Designing a nanobody against a Hymenobacter STAS/SEC14 domain-containing protein

Target sequence: MPASFPTSIAEFVEFHYRPEQGVLTGRWLRPVSARELQQSYEALAAARPTRYWLLDLRRRGPASEDDTHWVLTEFVPGLAATLGGRVYLAFLVAAGHLSPEEQATGSPMVLDETAHVRLFTEETTALAWLNGRQHHDSA

Starting nanobody, numbered sequentially along the chain: QVQLVESGGGLVQPGRSLRLSCAASGYDLRYRSKAWYRQAPGKQRELVASIDVFYDTEYADSVKGRFTISRDNGKNTVYLQMNSLKPEDTAVYYCNVGKDKYWGQGTQVTVSS

Folding the sequences together gives this model.
């Protein structure tokens, strides 16, 4: 865990950075309040500036639609502006009723110039998607 | 301008199936919760099924095991698969997005001999 990641935040969200993949990983460890959710995103962004994120929501508990809206319409675009490029964010969620196509490619939540955000039920598929985005951007 | 268009309603015999669709346009609603409600004549509108942004579902007790809600975010569409239909399922079915924020015009489902 990096020296700048606050200990109080680490009580409810894990931070990991994969240098070879260039992917920031955040994993919620328990259900969180709206304030704790916002603190998590801010701490993760401060810990490692990157446009490629994996976020494991399987233990986060429910988030309000307003909290999800804030993440997708305020936080992520702000991150894209700060980093000067499109953000790619994979949400890892518990098994759900994804279509076969969605199981293979992830379910899109946001597809615009500032961000591509997708839901996945398998971490390896999410990482493959993020790695594919990095190779596309690098080319 | 949000538009929700329901389709798939109709007249069917008891025991048969129908599949309702609700396509959204005019605004990106992929991350919103979605639901189906129904209203029979002289009754209050009731929740039938809901599916949130993370694909967690809820069902009215009267439809559990018979109805399945699903979503296809790529098509910005929510579905209701209705199996083993009964006369008491007769109602106008409404698509709802964003927990009461956006409503479709409704599609009639009639289950009758």
């Amino acid at each position: 865990m990096p020296a700048s990641f606050p200990t109080s935040i680490a009580e409810f969200v894990e931070f990991h950075y994969r240098p070879e993949q260039g992917v920031l990983t955040g994993r919620w460890l328990r259900p969180v309040s709206a304030r704790e959710l916002q603190q998590s995103y801010e701490a993760l962004a401060a810990a490692r500036p990157t446009r490629y994120w994996l976020l494991d929501l399987r233990r986060r508990g429910p988030a309000s639609e307003d909290d999800t809206h804030w993440v997708l319409t305020e936080f992520v675009p702000g991150l894209a502006a700060t980093l000067g490029g499109r953000v790619y964010l994979a949400f890892l969620v518990a098994a759900g009723h994804l279509s076969p196509e969605e199981q293979a490619t992830g379910s899109p939540m946001v597809l615009d110039e500032t961000a591509h955000v997708r839901l996945f039920t398998e971490e390896t598929t999410a990482l493959a998607w993020l790695n594919g985005r990095q190779h596309h951007d690098s080319a | 301008q949000v538009q929700l268009v329901e389709s798939g309603g109709g007249l069917v015999q008891p025991g048969r199936s129908l599949r309702l669709s609700c396509a959204a346009s005019g605004y990106d609603l992929r991350y919103r919760s979605k639901a189906w409600y129904r209203q029979a004549p002289g009754k209050q509108r009731e929740l039938v099924a809901s599916i949130d942004v993370f694909y967690d579902t809820e069902y009215a007790d009267s439809v559990k095991g018979r109805f399945t809600i699903s979503r296809d975010n790529g098509k910005n569409t929510v579905y209701l698969q209705m199996n083993s239909l009964k006369p008491e399922d007769t109602a106008v079915y409404y698509c709802n997005v964003g927990k009461d924020k956006y409503w479709g015009q409704g599609t009639q489902v009639t289950v009758s001999s």

All structures and binding outcomes here are computed predictions rather than measurements.

1. Does V53A improve predicted binding to the target? Yes. In the binder's CDR2, Val53 rests against the target's Met109, whereas Ala53 only grazes Thr68, Met109 and Leu119. A gain from trimming the side chain suggests that space is tight here. This variant becomes the reference, the design that later rounds build on and are compared with.

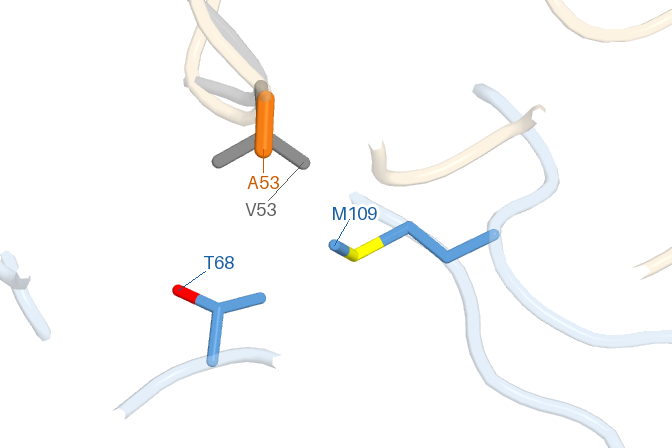
V53A beside the target's Thr68 and Met109, with the old side chain gray, the new one orange and target residues blue. In every panel, a dashed line is a polar contact in that particular model; the text follows the consensus of the predictions, so the two can differ.

2. How is predicted binding affected by Y27R + S33Y? It isn't, really. In CDR1, Arg27 gives up Tyr27's faint contact with the target's Leu111 and Asp112. Tyr33 keeps the backbone hydrogen bond to the target's Glu65 but loses serine's additional one. The binder shifts, its Arg30 forming a salt bridge with the target's Asp112 and its Tyr31 losing a hydrogen bond to the target's His69. Gains and losses may cancel, and the reference stays.

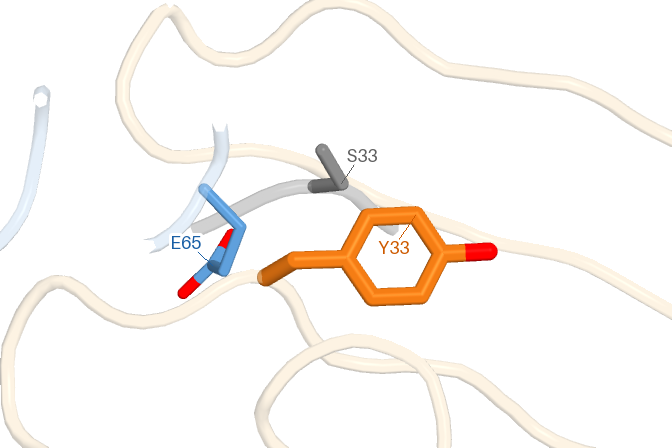
S33Y with the target's Glu65.

3. Would the binder be expected to bind better or worse after R30Q? Worse. Arg30 in CDR1 lies against the target's Met109, which the shorter, uncharged glutamine hardly reaches. The binder's Lys99 also loses its packing against the target's Glu65. Reduced contact may explain the decline in this setting, and the mutation is set aside.

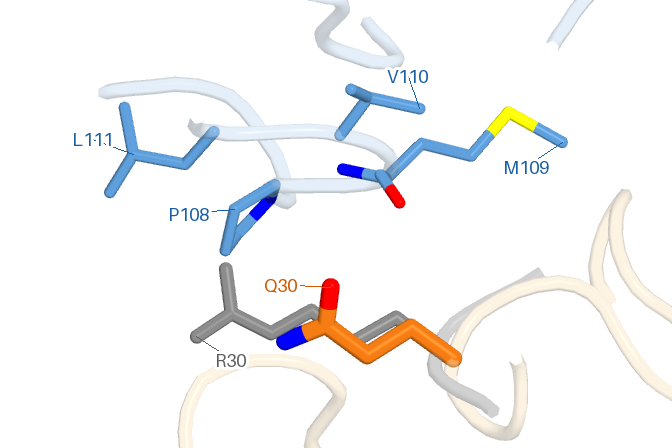
R30Q near the target's Pro108, Met109, Val110 and Leu111.

4. Is the Y55D variant predicted to bind better than, worse than or the same as the reference? Much worse. Tyr55 in CDR2 nestles against the target's His97, Leu98, Ser107 and Leu119, and hydrogen bonds to Glu102 and Ser107. With aspartate, the binder cannot be placed reliably. A short, negative side chain probably suits neither the leucines nor the nearby glutamate, so the reference keeps tyrosine.

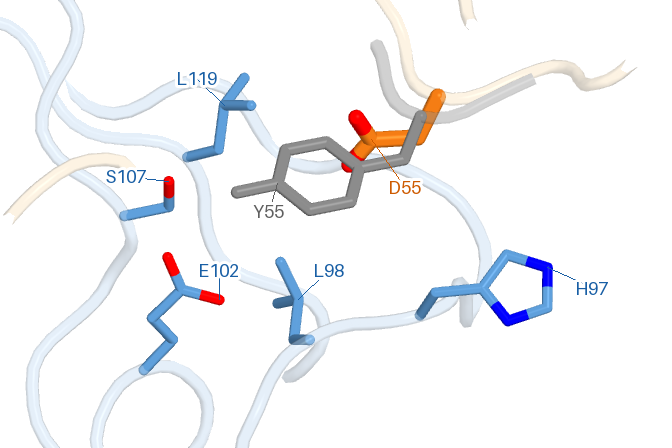
Y55D laid onto the reference's pose, with the target's His97, Leu98, Glu102, Ser107 and Leu119.

5. Is the modelled effect of R32K + S33K on affinity enhancing, neutral or detrimental? Detrimental. In CDR1, Arg32 forms a salt bridge with the target's Glu65, but Lys32 only brushes Glu65 and His69. Lys33 retains the backbone hydrogen bond to Glu65 while replacing serine's other bond with packing. This glutamate seems to need well-placed partners more than extra positive charge. Neither mutation is tested alone, and neither is kept.

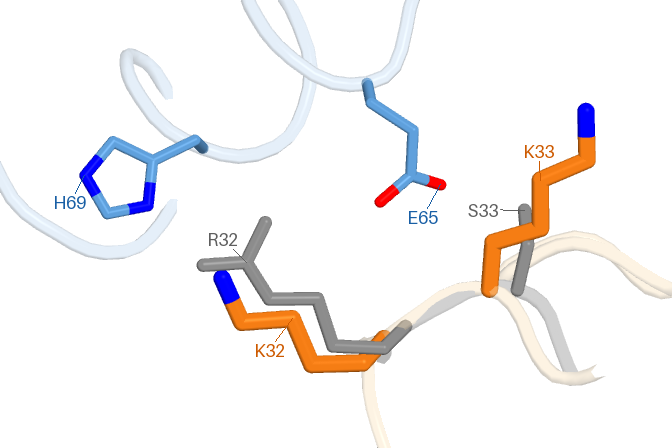
R32K + S33K with the target's Glu65 and His69.

6. Does S33N + A53V + Y55L improve predicted binding? No, it makes it far worse. Asn33 keeps only the backbone hydrogen bond to the target's Glu65, and the restored Val53 presses on the target's Thr68 and Met109. Leu55 holds on to the target's Leu119 alone, without tyrosine's hydrogen bonds. The binder's Tyr31 also loses its bond to the target's His69. Round 1 casts suspicion on valine, but the blame cannot be divided, and the reference stands.

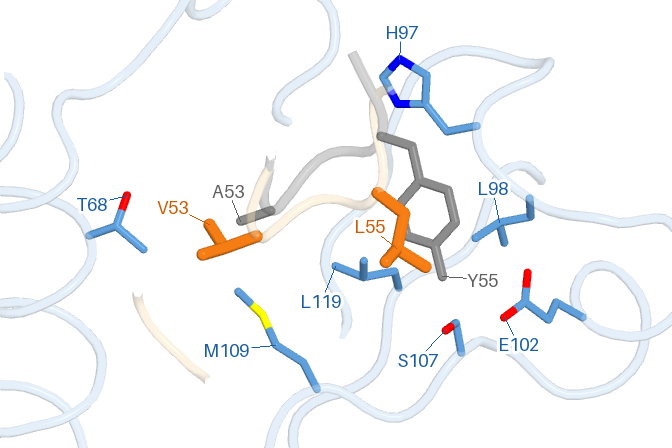
A53V + Y55L among the target's Thr68, His97, Leu98, Glu102, Ser107, Met109 and Leu119.

7. How does E58K affect computed binding? Hardly at all. This CDR2 position makes no lasting contact with the target as either glutamate or lysine, which is probably why reversing its charge matters so little. The reference is unchanged.

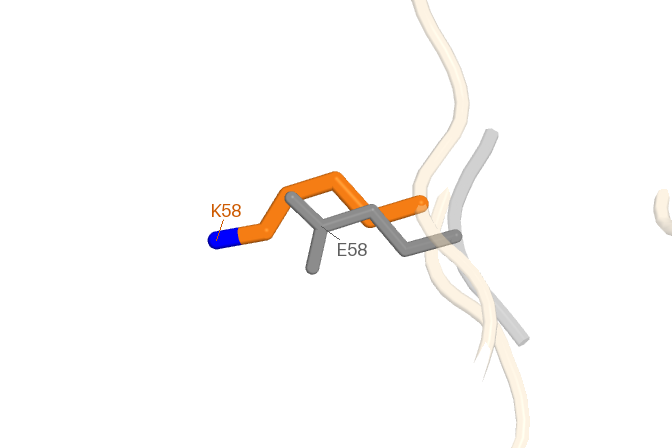
E58K, with no target residue close enough to draw.

8. Would predicted binding be better or worse after R30Q + Y55L + E58K? Better. Gln30 now packs against the target's Pro108 as well as Met109, Leu55 settles against the target's Gly96, Leu98 and Leu119, and Lys58 stays clear. In the binder's framework, Arg71 takes over from Asn73 in hydrogen bonding to the target's Ser107, and Asp72 gains a bond to the target's Ser99.

Leucine plausibly suits this hydrophobic patch while the framework supplies polar contacts. Yet R30Q alone is unfavorable, E58K alone is neutral and Y55L is part of round 6's decline, so the credit belongs to the combination. All three enter the reference.

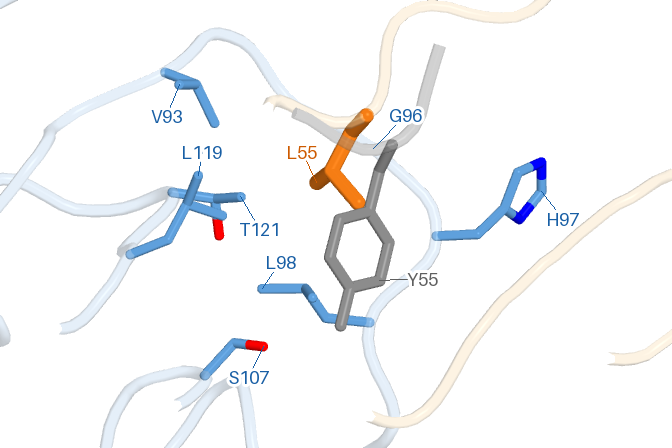
Y55L among the target's Val93, Gly96, His97, Leu98, Ser107, Leu119 and Thr121.

9. Is the D28K variant better, worse or the same in predicted binding? Far worse. Neither side chain at this CDR1 position steadily touches the target, so direct contacts do not explain the result. Elsewhere, the binder's Gln30, Tyr31 and Phe54 lose their respective contacts with the target's Pro108, His69 and Val93, hinting at an indirect effect on how the loops sit. The reference stays.

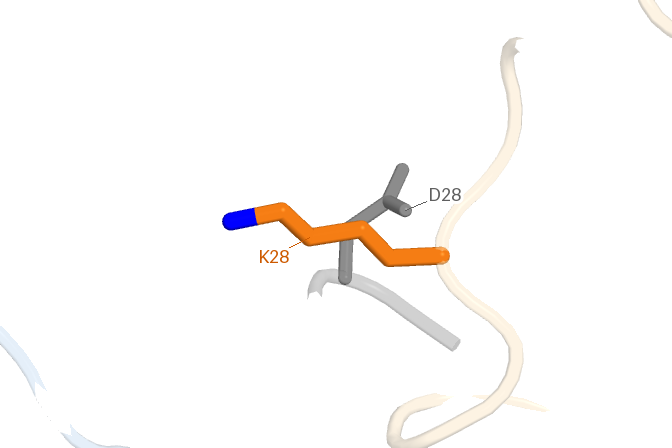
D28K, with no target residue near enough to show.

10. Should the predicted effect of L55Q on affinity be classed as enhancing, neutral or detrimental? Strongly detrimental. Leu55 fits against the target's Gly96, Leu98 and Leu119, while the glutamine variant yields no dependable model of the complex. Glutamine is similar in size but polar, so this result, like round 4, suggests that the patch needs a nonpolar surface. Leucine remains.

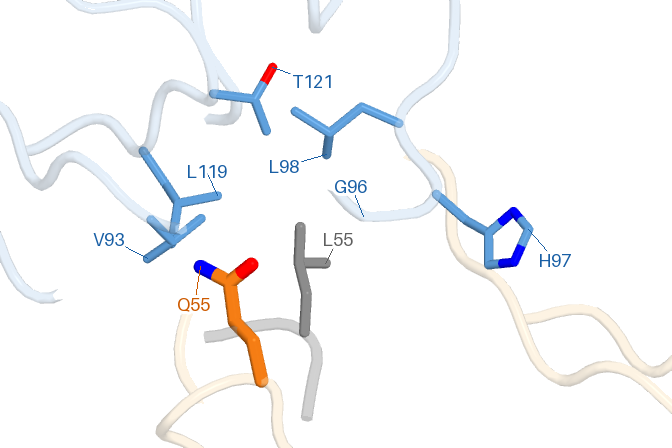
L55Q laid onto the reference's pose, with the target's Val93, Gly96, His97, Leu98, Leu119 and Thr121.

11. Does Y31F + S33N + L55S improve modelled binding? No, it makes it much worse, leaving the binder's position uncertain. Phe31 lacks the hydroxyl with which Tyr31 can bond to the target's His69. Asn33 replaces the serine that bonds to the target's Glu65, and Ser55 offers little hydrophobic surface to the target's Leu98 and Leu119. Any of these could contribute, and none is carried forward.

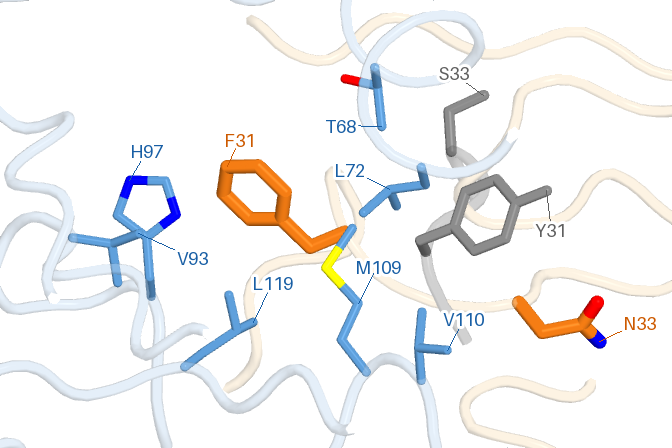
Y31F + S33N, with the target's Thr68, Leu72, Val93, His97, Met109, Val110 and Leu119.

12. How is predicted binding affected by F54I + L55I + G98D? Very negatively, with no trustworthy binding arrangement. Phe54 in CDR2 fills a largely hydrophobic pocket formed by the target's Leu57, Thr68, Phe91, Val93, Met109 and Leu119. Isoleucines at 54 and 55 stay nonpolar but change the shape presented to the target. In CDR3, Asp98 puts negative charge where glycine skims the target's Glu65. Poor fit and repulsion are both plausible, and the reference holds.

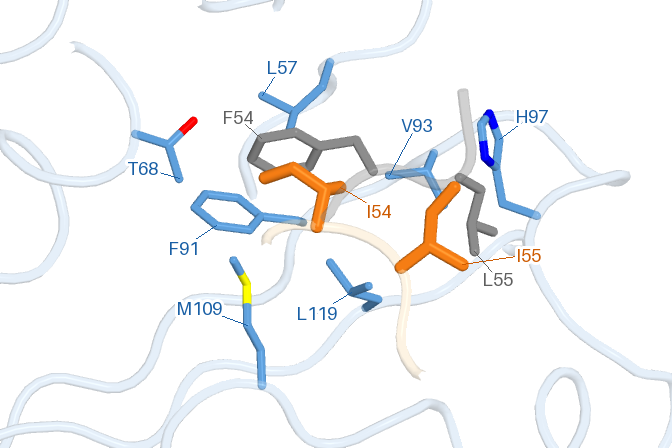
F54I + L55I among the target's Leu57, Thr68, Phe91, Val93, His97, Met109 and Leu119.

13. Would the binder be expected to do better or worse with D28K + L29V? Better. Neither CDR1 position has a stable target contact before or after, and the binder's Asp72 stops packing against the target's Glu102, so the contacts offer no clear explanation. Since D28K alone fares badly in round 9, L29V makes the difference when Lys28 is present, perhaps by changing the loop's shape. Both join the reference.

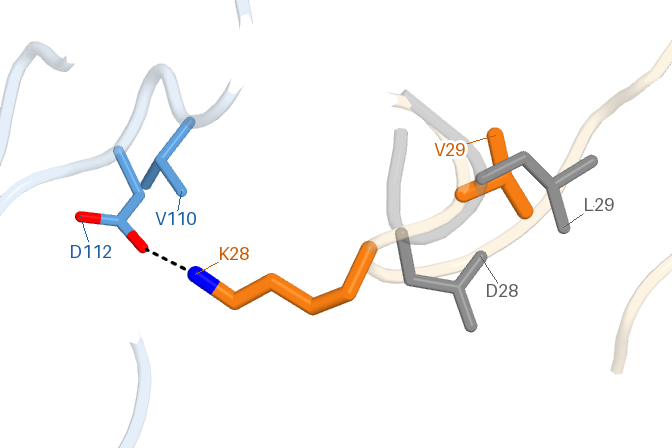
D28K + L29V, with the target's Val110 and Asp112.

14. Is the F54I variant predicted to be better than, worse than or the same as the reference? Far worse. This tests one of round 12's mutations by itself, and again no convincing complex emerges. The smaller, branched isoleucine probably cannot match the flat ring's reach across the target's Leu57, Phe91, Val93 and their neighbors. Hydrophobicity alone appears insufficient, and Phe54 stays.

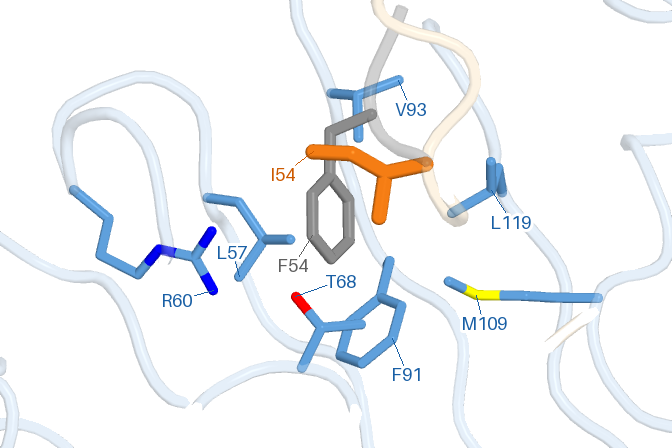
F54I among the target's Leu57, Arg60, Thr68, Phe91, Val93, Met109 and Leu119.

15. Is K99N enhancing, neutral or detrimental for computed affinity? Sharply detrimental. Both lysine and asparagine at this CDR3 position make only glancing contact with the target's Glu65, though the binder's Gln30 slips off the target's Pro108. Losing a positive charge near the glutamate may matter, but the contacts hardly account for so large a drop. Lys99 is retained.

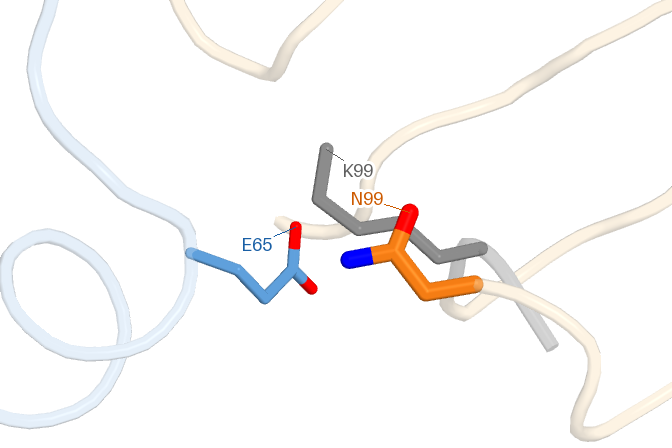
K99N with the target's Glu65.

16. Does K28R + A53Y improve predicted binding? No, it makes it far worse, and the binder finds no reliable placement. Arg28 preserves the charge at a position without steady target contact. Tyr53 puts a large ring where alanine just reaches the target's Met109 and Leu119. Crowding would agree with round 1, although the two mutations are not separated. Neither is adopted.

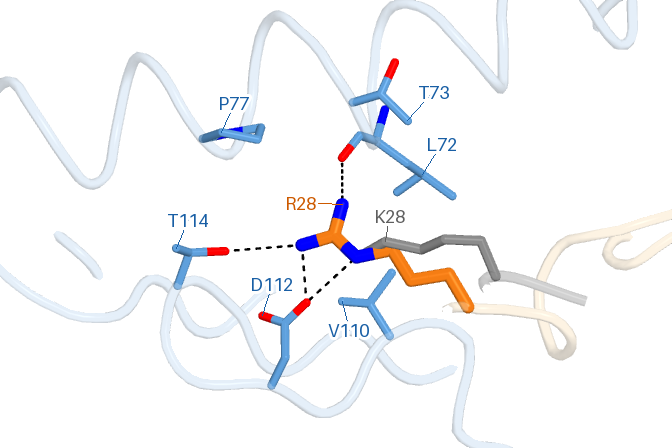
K28R, with the target's Leu72, Thr73, Pro77, Val110, Asp112 and Thr114.

The best design overall comes from round 13 and carries D28K + L29V + R30Q + V53A + Y55L + E58K. It is predicted to bind far better than the starting nanobody, with moderate confidence in the modelled interface.

Final sequence: QVQLVESGGGLVQPGRSLRLSCAASGYKVQYRSKAWYRQAPGKQRELVASIDAFLDTKYADSVKGRFTISRDNGKNTVYLQMNSLKPEDTAVYYCNVGKDKYWGQGTQVTVSS

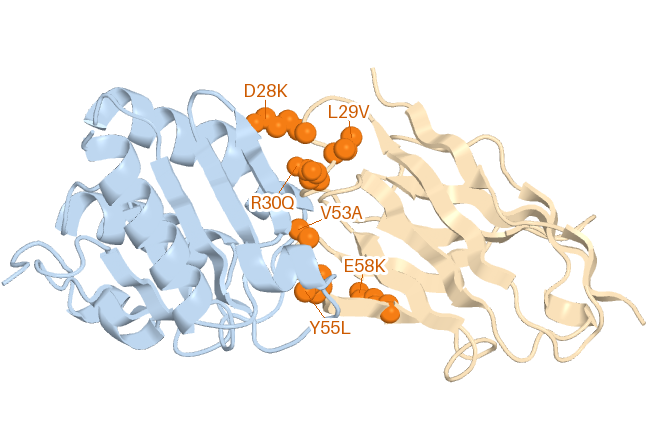
The whole final complex, with the target pale blue, the binder pale orange and side chains that differ from the start as orange spheres.

Against this target, the predictions favor a hydrophobic anchor in CDR2: aromatic Phe54 in the pocket, small Ala53 beside it, and Leu55 against the target's Leu98 and Leu119, where tyrosine also serves. In CDR1, they favor Tyr31 bonding to the target's His69, and Arg32 and Ser33 engaging the target's Glu65, with CDR3's positive Lys99 nearby. The binder's Gln30 and framework Asn73 cover the target's Pro108, while framework Arg71 pairs with the target's Glu102 and Ser107.

The predictions argue against bulk at binder position 53, isoleucine at 54, small charged or polar replacements such as aspartate and glutamine at 55, and asparagine at 99. They favor Gln30 only alongside Leu55 and Lys58, and Lys28 only with Val29, so these mutations are best carried over in their groups.